# Mutations at the interface of an antibody Fv and an NTP-binding protein

The target is an NTP-binding protein from Gammaproteobacteria, or one domain of it: MNGQFRAFEVRRNDPQTIAVVGDIDVHSVLLARREGEALLCEMEKACEVDLIDLGQAGSVVMSMLLCWMRLANAKSVELSIVNAPQRFSELCRASGLDRVLFGKRR

The starting Fv is: VH: EVKLEESGGGLVQPGGSMKLSCATSGFNFDSYIMDWVRQSPEKGLEWVAEIKSKKDNYATYYAESVKGRFTISRDDSKRRVYLQMNTLRAEDTGIYYCTGILSRYGILRYWGQGTLVTVSA VL: DVVMTQTPLSLPVSLGNQASISCRSSQSLLDSSGNNLLHWYLQKPGQSPKLLIYKADNRLSGVPDRFSGSGSGTDFTLKISRVEAEDLGVYFCSQYVQGPPTFGSGTKLEIK

In silico complex, binder last:
Amino acid sequence: MNGQFRAFEVRRNDPQTIAVVGDIDVHSVLLARREGEALLCEMEKACEVDLIDLGQAGSVVMSMLLCWMRLANAKSVELSIVNAPQRFSELCRASGLDRVLFGKRR
Amino acid sequence: EVKLEESGGGLVQPGGSMKLSCATSGFNFDSYIMDWVRQSPEKGLEWVAEIKSKKDNYATYYAESVKGRFTISRDDSKRRVYLQMNTLRAEDTGIYYCTGILSRYGILRYWGQGTLVTVSA
Amino acid sequence: DVVMTQTPLSLPVSLGNQASISCRSSQSLLDSSGNNLLHWYLQKPGQSPKLLIYKADNRLSGVPDRFSGSGSGTDFTLKISRVEAEDLGVYFCSQYVQGPPTFGSGTKLEIK
Repeated sequence: MNGQFRAFEVRRNDPQTIAVVGDIDVHSVLLARREGEALLCEMEKACEVDLIDLGQAGSVVMSMLLCWMRLANAKSVELSIVNAPQRFSELCRASGLDRVLFGKRR
Repeated sequence: EVKLEESGGGLVQPGGSMKLSCATSGFNFDSYIMDWVRQSPEKGLEWVAEIKSKKDNYATYYAESVKGRFTISRDDSKRRVYLQMNTLRAEDTGIYYCTGILSRYGILRYWGQGTLVTVSA
Repeated sequence: DVVMTQTPLSLPVSLGNQASISCRSSQSLLDSSGNNLLHWYLQKPGQSPKLLIYKADNRLSGVPDRFSGSGSGTDFTLKISRVEAEDLGVYFCSQYVQGPPTFGSGTKLEIK
């Protein structure tokens, strides 16, 4: 159980969806990453990562999502990211990662 | 697939009672704060009541216009939220929607189809 | 309570033209982290409201890019660059910076 000052949650919203909620920074990203990896290990075929409730996020969140994508690929699970906040999407684009993270449409 | 289905609406006389139910599926209901929002031509969309998740001890909150008359409750095992409405008044007439919030940002992500409540003599 | 004022209340538009809808709040909707806690919903005829834009300028996935939100603090705008028939309905803004949640009175987008 996390401490009372935890500013984020990574949770299974349904059998194929991981919700990322709140603020993730350099001090919390490793725990958030591990929690998402544990959920992803229980999933098959597809995983949707929903960022609608994502708060403050920087490059460490991009790194976390890339780690989840690598794990999903290794498990043959199709991972897609939806509802990325515009500010975060712009950061991903500036880092050259928008196609990797958001590419596959249709 | 996310579904919210409200039921229990209908015609009722002033002073009467009615209980609305909202059946949910397709999302982790236990983590959501659940709300009732009503809609009328006169007042538009109006928040009615909210019940927090287990994390916040199921705390309840009510609009001043319904406080003392309405009671929101939830059953996490059945993934349902309820609204008991007592001492109904004509101004309570409207379409009642079940909706939910996951975080402090107050994004009303999922809405049901609504159930019509008509309070008329 | 935070008062949300929408203008116009009715917006007739020709298909293919731009539409612009204003939402103003009686107090700032910025939270301590710089988020604007202002959301836009579309209610199509005979349907319930559906989320369109969250936190002022973020489109929900699946919402066409002809929709854009802008603004900060107390003044917010929703623009539709080329209105299509499927865009018709009533648009609402909402706030959640301070309880209770409150909504604008709505802007009905209709064919001119």

The site spans strand residues R11, N13, V21 and D50 and the loop segments I52–Q56 and N83–P85. Numbering is sequential along each chain; binder residues carry VH or VL, and unprefixed residues are the target's. Each variant derives from the template, the best design so far. Binding has not been measured, and all structures and outcomes are computed predictions.

## VH K55V and VH L102H

VH K55 forms a salt bridge with E9, and VH L102 rests against V21 and D53. Predicted affinity for this pair of mutations: a decline from the template. VH H102 hydrogen-bonds to R11, which loses its bond to VH S31, while VH V55 finds no stable partner. Either mutation could be responsible.

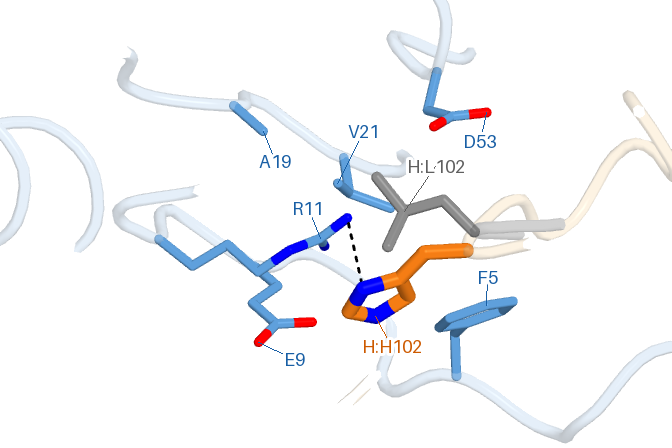
VH L102H near R11, V21 and D53, with the old side chain gray, the new orange and target residues blue. The close-ups each come from a single predicted structure, whose polar contacts are dashed; the text counts only contacts that most of the models share.

## VH Y105E and VL S33G

VH Y105 lies against D53 and G55, and VL S33 bonds to Q56 through its backbone. With both mutated, predicted affinity falls sharply. No reliable complex emerges, so repulsion between the new glutamate and D53 remains a conjecture.

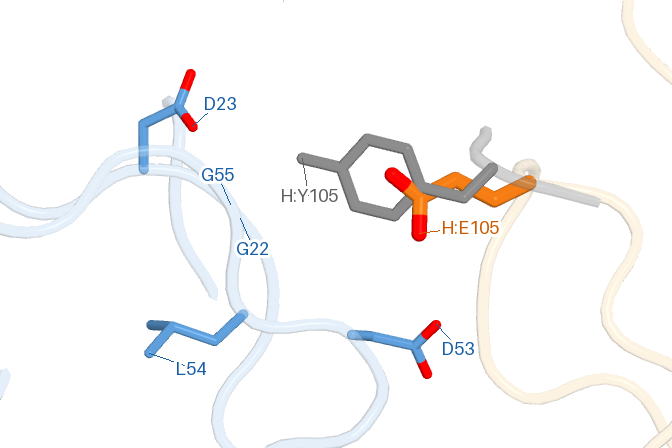
VH Y105E beside D53, L54 and G55.

## VH N28S and VH Y105F

VH N28 pairs backbones with N13, while VH Y105 covers D53 and G55. Against the template, these mutations raise predicted affinity, and both are kept. VH S28 adds a backbone hydrogen bond with N13, and VH F105 also reaches L54. The ring apparently suffices here without its hydroxyl.

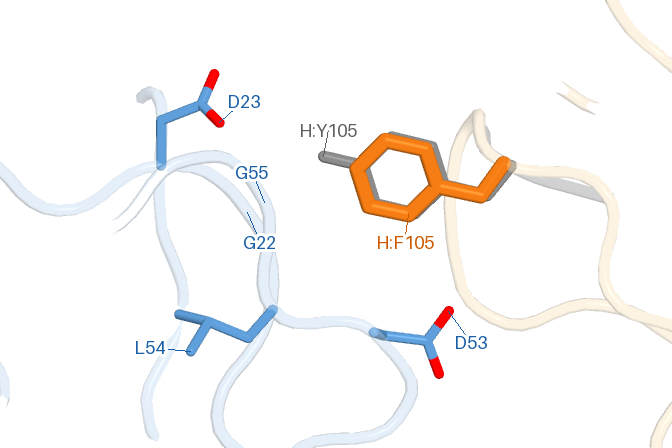
VH Y105F beside D53, L54 and G55.

## VH L102I and VH I107V

VH L102 contacts V21 and D53, and VH I107 contacts I52. Predicted affinity: a decline from the template. VH I102 loses V21, and the shorter VH V107 only grazes I52, suggesting poorer hydrophobic packing.

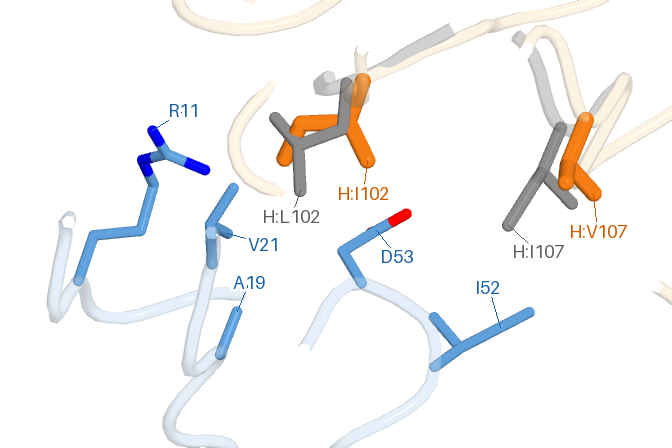
VH L102I and VH I107V near V21, I52 and D53.

## VH S28N and VL L60F

VH S28 holds N13, while VL L60 brushes I52 and N83. Through these mutations, expected affinity falls. VH N28 bonds to the R12 backbone and VL F60 settles against I52 and N83, but VL S61 loses hydrogen bonds to N83, which may offset the gains.

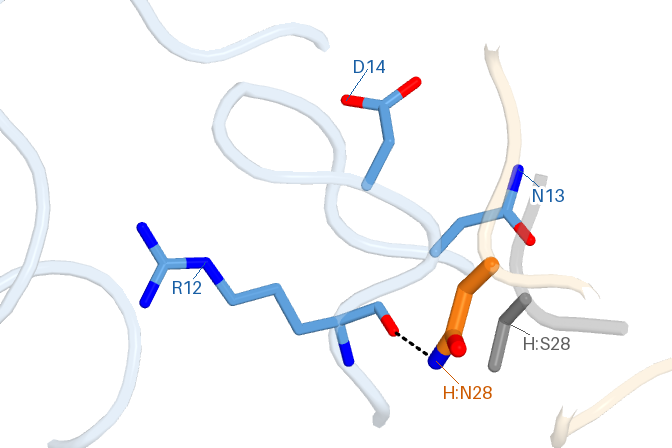
VH S28N beside R12, N13 and D14.

## VH S28Y and VH R104Q

VH S28 bonds to N13, and VH R104 forms a salt bridge with D23. Relative to the template, the mutations lower predicted affinity. VH Y28 spreads along R12–P15, while VH Q104 meets F5 instead of D23. The lost charge pair may outweigh the wider packing.

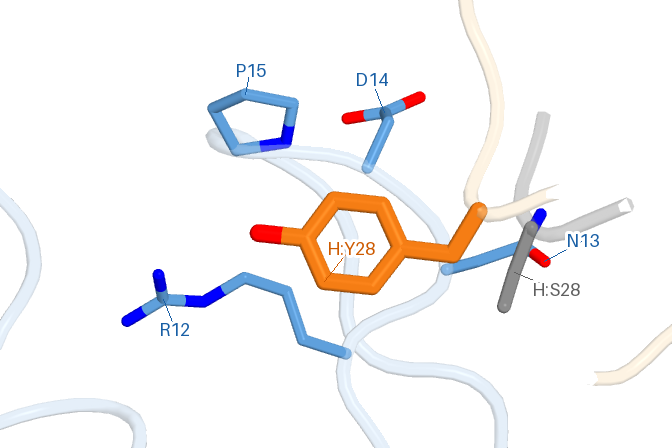
VH S28Y alongside R12 to P15.

## VH R109I and VL S61A

VH R109 pairs with D50 and leans on I52; VL S61 hydrogen-bonds to N83. Predicted affinity: a steep decline from the template. The binder cannot be placed confidently, plausibly because neither nonpolar replacement can make the original side-chain bonds.

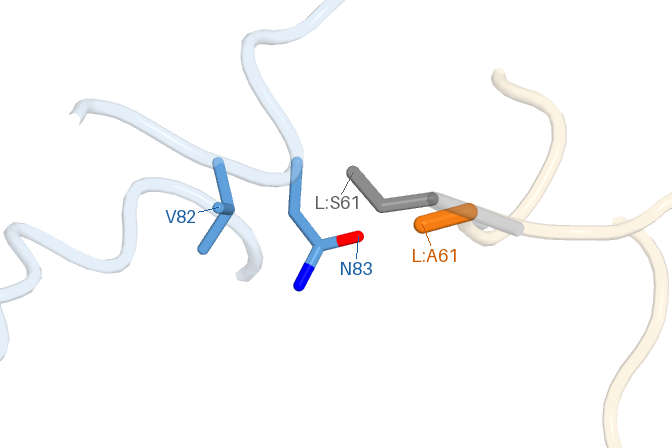
VL S61A beside V82 and N83.

## VH L102T and VH R104Y

VH L102 touches V21 and D53, and VH R104 pairs with D23. With the binder so modified, predicted affinity rises, and both mutations enter the template. VH T102 hydrogen-bonds to D53. VH Y104 lies across V21, G22, D53 and G55, bonding to D23 and, through its backbone, to D53. Polar bonds combined with broad packing seem to compensate for the salt bridge, although neither mutation is tested alone.

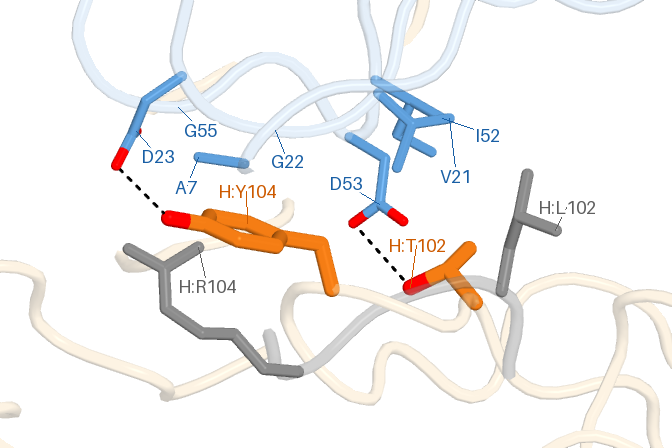
VH L102T and VH R104Y near V21, G22, D23 and D53.

## VH S28H and VL Y54F

VH S28 now bonds to R11 and N13; framework residue VL Y54 touches I52 and bonds to the N83 backbone. With the template as baseline, the mutations raise predicted affinity and are carried forward. VH H28 lies against R11 and N13, retaining its backbone bonds, and VL F54 rests on I52 and N83. At both positions, ring packing appears to substitute for side-chain hydrogen bonding.

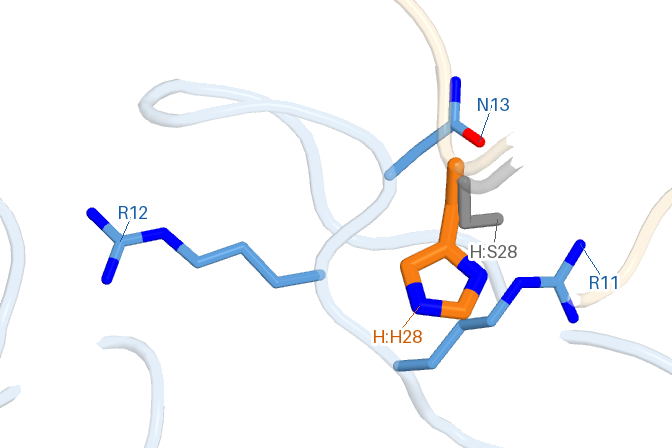
VH S28H beside R11, R12 and N13.

## VH G26Q and VH I107K

VH G26 scarcely reaches D14, while VH I107 sits against I52. Predicted affinity: a large decline from the template. VH Q26 remains peripheral, and VH K107 gains a salt bridge with D53, but VH S31 loses R11. The bridge may not repay the cost of placing a charge against hydrophobic I52.

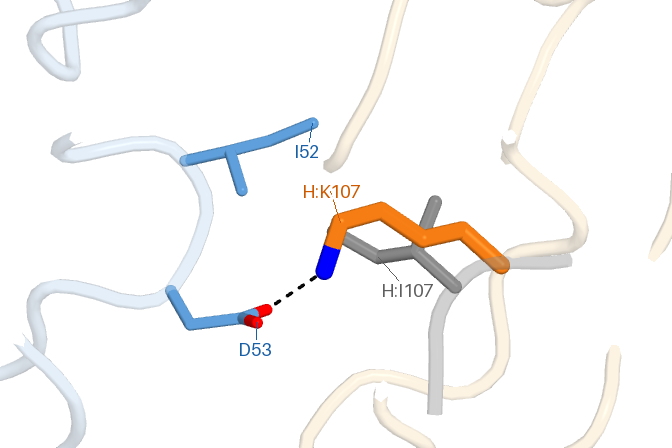
VH I107K beside I52 and D53.

## VH S31D and VL F54D

VH S31 bonds to R11, and VL F54 covers I52 and N83. With aspartate at both positions, expected affinity falls steeply. The modelled complex is too uncertain to interpret, though a carboxylate is probably a poor replacement for a ring against I52.

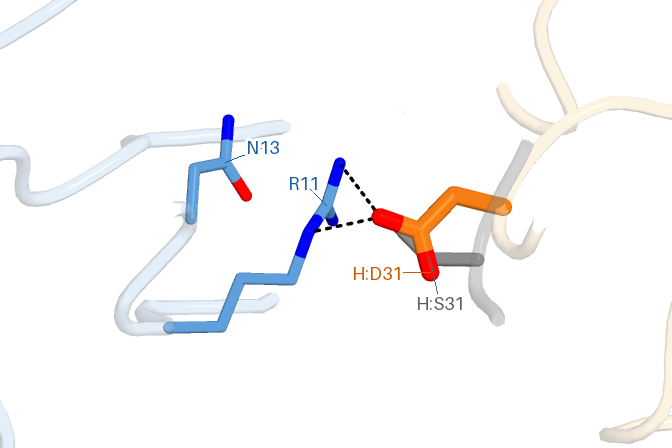
VH S31D near R11 and N13.

## VH F27H and VH H28S

VH F27 grazes N13, whereas VH H28 engages both R11 and N13. Against the template, the mutations lower predicted affinity. VH H27 takes over the backbone pairing with N13, VH S28 bonds to the R12 backbone, and VH S31 loses its R11 bond. This shifted register seems to leave R11 less well held.

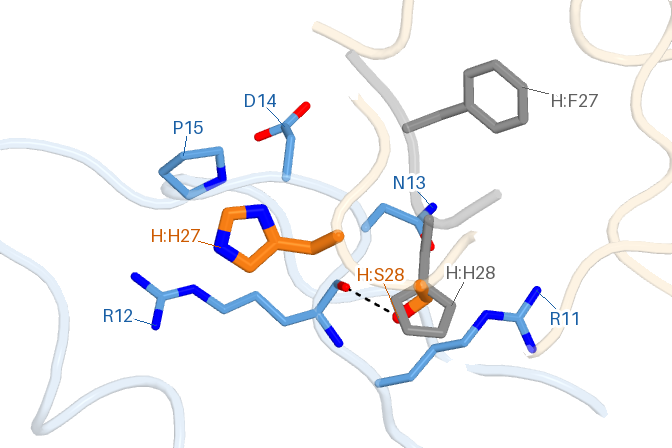
VH F27H and VH H28S alongside R11 to P15.

## VL D57E and VL N58K

VL D57 lightly touches Q86; VL N58 rests on P85 and bonds to the Q86 backbone. Predicted affinity: a sharp decline from the template. VL E57 contacts Q86 more fully, while VL K58 moves to N83 and A84. Lysine may be too long to reproduce the asparagine's fit.

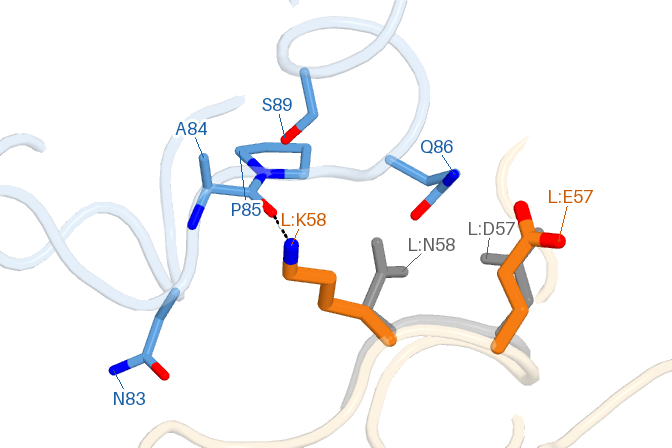
VL D57E and VL N58K alongside N83 to Q86.

## VH T102I and VH I107L

VH T102 hydrogen-bonds to D53, and VH I107 contacts I52. Through these mutations, predicted affinity falls greatly. Both replacements keep their packing partners, but the D53 bond disappears, and VH H28 and VH S31 loosen from R11. The missing hydroxyl is a likely contributor, although leucine's different branching may also matter.

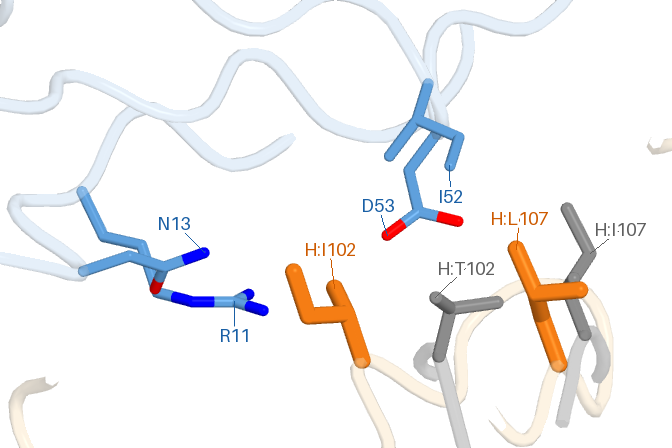
VH T102I and VH I107L near R11, I52 and D53.

## VH F27M and VH R109T

VH F27 brushes N13, while VH R109 engages D50 and I52. Relative to the template, the mutations sharply lower predicted affinity. VH M27 pairs backbones with N13, but VH T109 lacks the salt bridge and hardly reaches I52, which VH I107 also releases. Together with the VH R109I variant, this suggests that the arginine is an anchor.

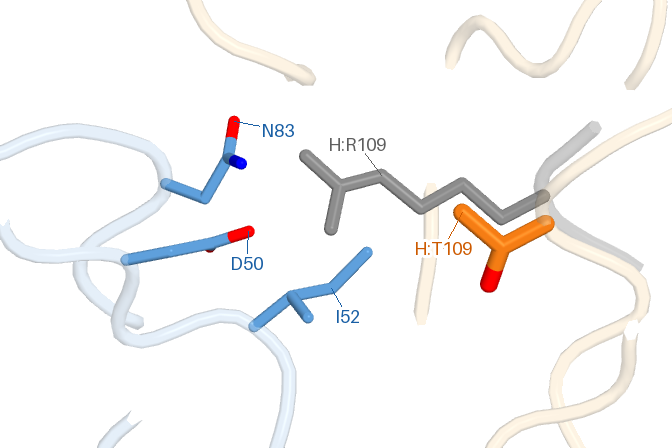
VH R109T near D50, I52 and N83.

## VH I107K and VL N35L

VH I107 lies against I52, and VL N35 makes marginal contact with R87. Predicted affinity: a large decline from the template. No dependable structure is available to explain it, but a second poor result with VH K107 casts suspicion on the lysine.

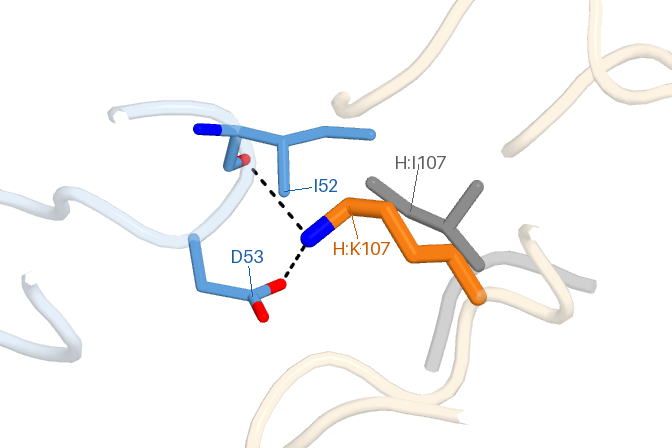
VH I107K next to I52 and D53.

## VH F27Q and VL D57Y

VH F27 and VL D57 only skim N13 and Q86, respectively. With both mutated, expected affinity falls. VL Y57 stays marginal, while VH Q27 touches D14 and pairs with the N13 backbone in place of VH H28. Displacement of the histidine is again a plausible cause.

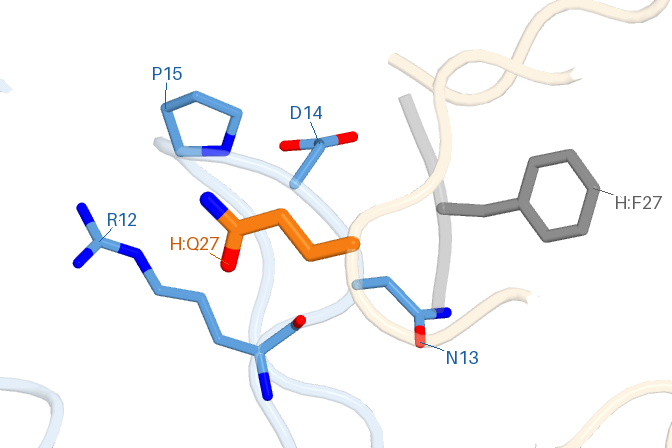
VH F27Q near N13 and D14, with the old binder superposed on the new pose.

## The resulting design

The best design carries VH N28H (by way of serine), VH L102T, VH R104Y, VH Y105F and VL Y54F. Its interface is confidently modelled, and its predicted affinity far exceeds that of the starting Fv.

Its sequence is: VH: EVKLEESGGGLVQPGGSMKLSCATSGFHFDSYIMDWVRQSPEKGLEWVAEIKSKKDNYATYYAESVKGRFTISRDDSKRRVYLQMNTLRAEDTGIYYCTGITSYFGILRYWGQGTLVTVSA VL: DVVMTQTPLSLPVSLGNQASISCRSSQSLLDSSGNNLLHWYLQKPGQSPKLLIFKADNRLSGVPDRFSGSGSGTDFTLKISRVEAEDLGVYFCSQYVQGPPTFGSGTKLEIK

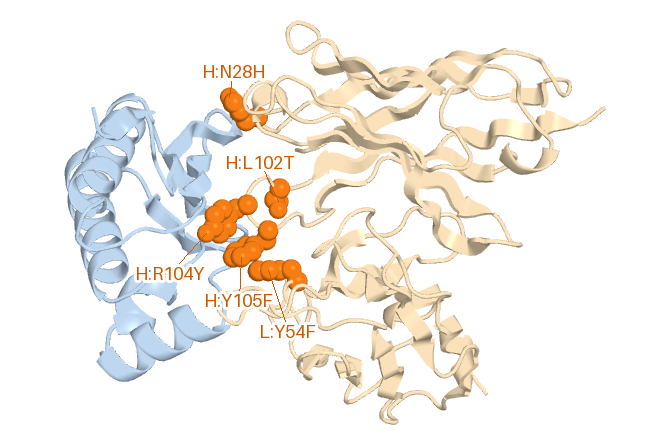
The final complex, with the target pale blue, the binder pale orange and side chains that differ from the start as orange spheres.

## What the target asks of a binder

The predictions favor a CDR-H3 that surrounds D53, with a small hydroxyl at VH 102 and aromatic rings at VH 104 and VH 105. Around I52, they favor isoleucine at VH 107, phenylalanine at VL 54 and an arginine at VH 109 that also reaches D50. On the flanks, VH H28 and VH S31 hold R11 and N13, while the short polar residues VL N58 and VL S61 bond along N83–Q86.

They disfavor new charges at VH 105, VH 107 or VL 54, loss of the D50 salt bridge, and replacements of VH F27 that disturb the contact between VH H28 and N13. Because every variant pairs two mutations, each of these preferences remains an inference.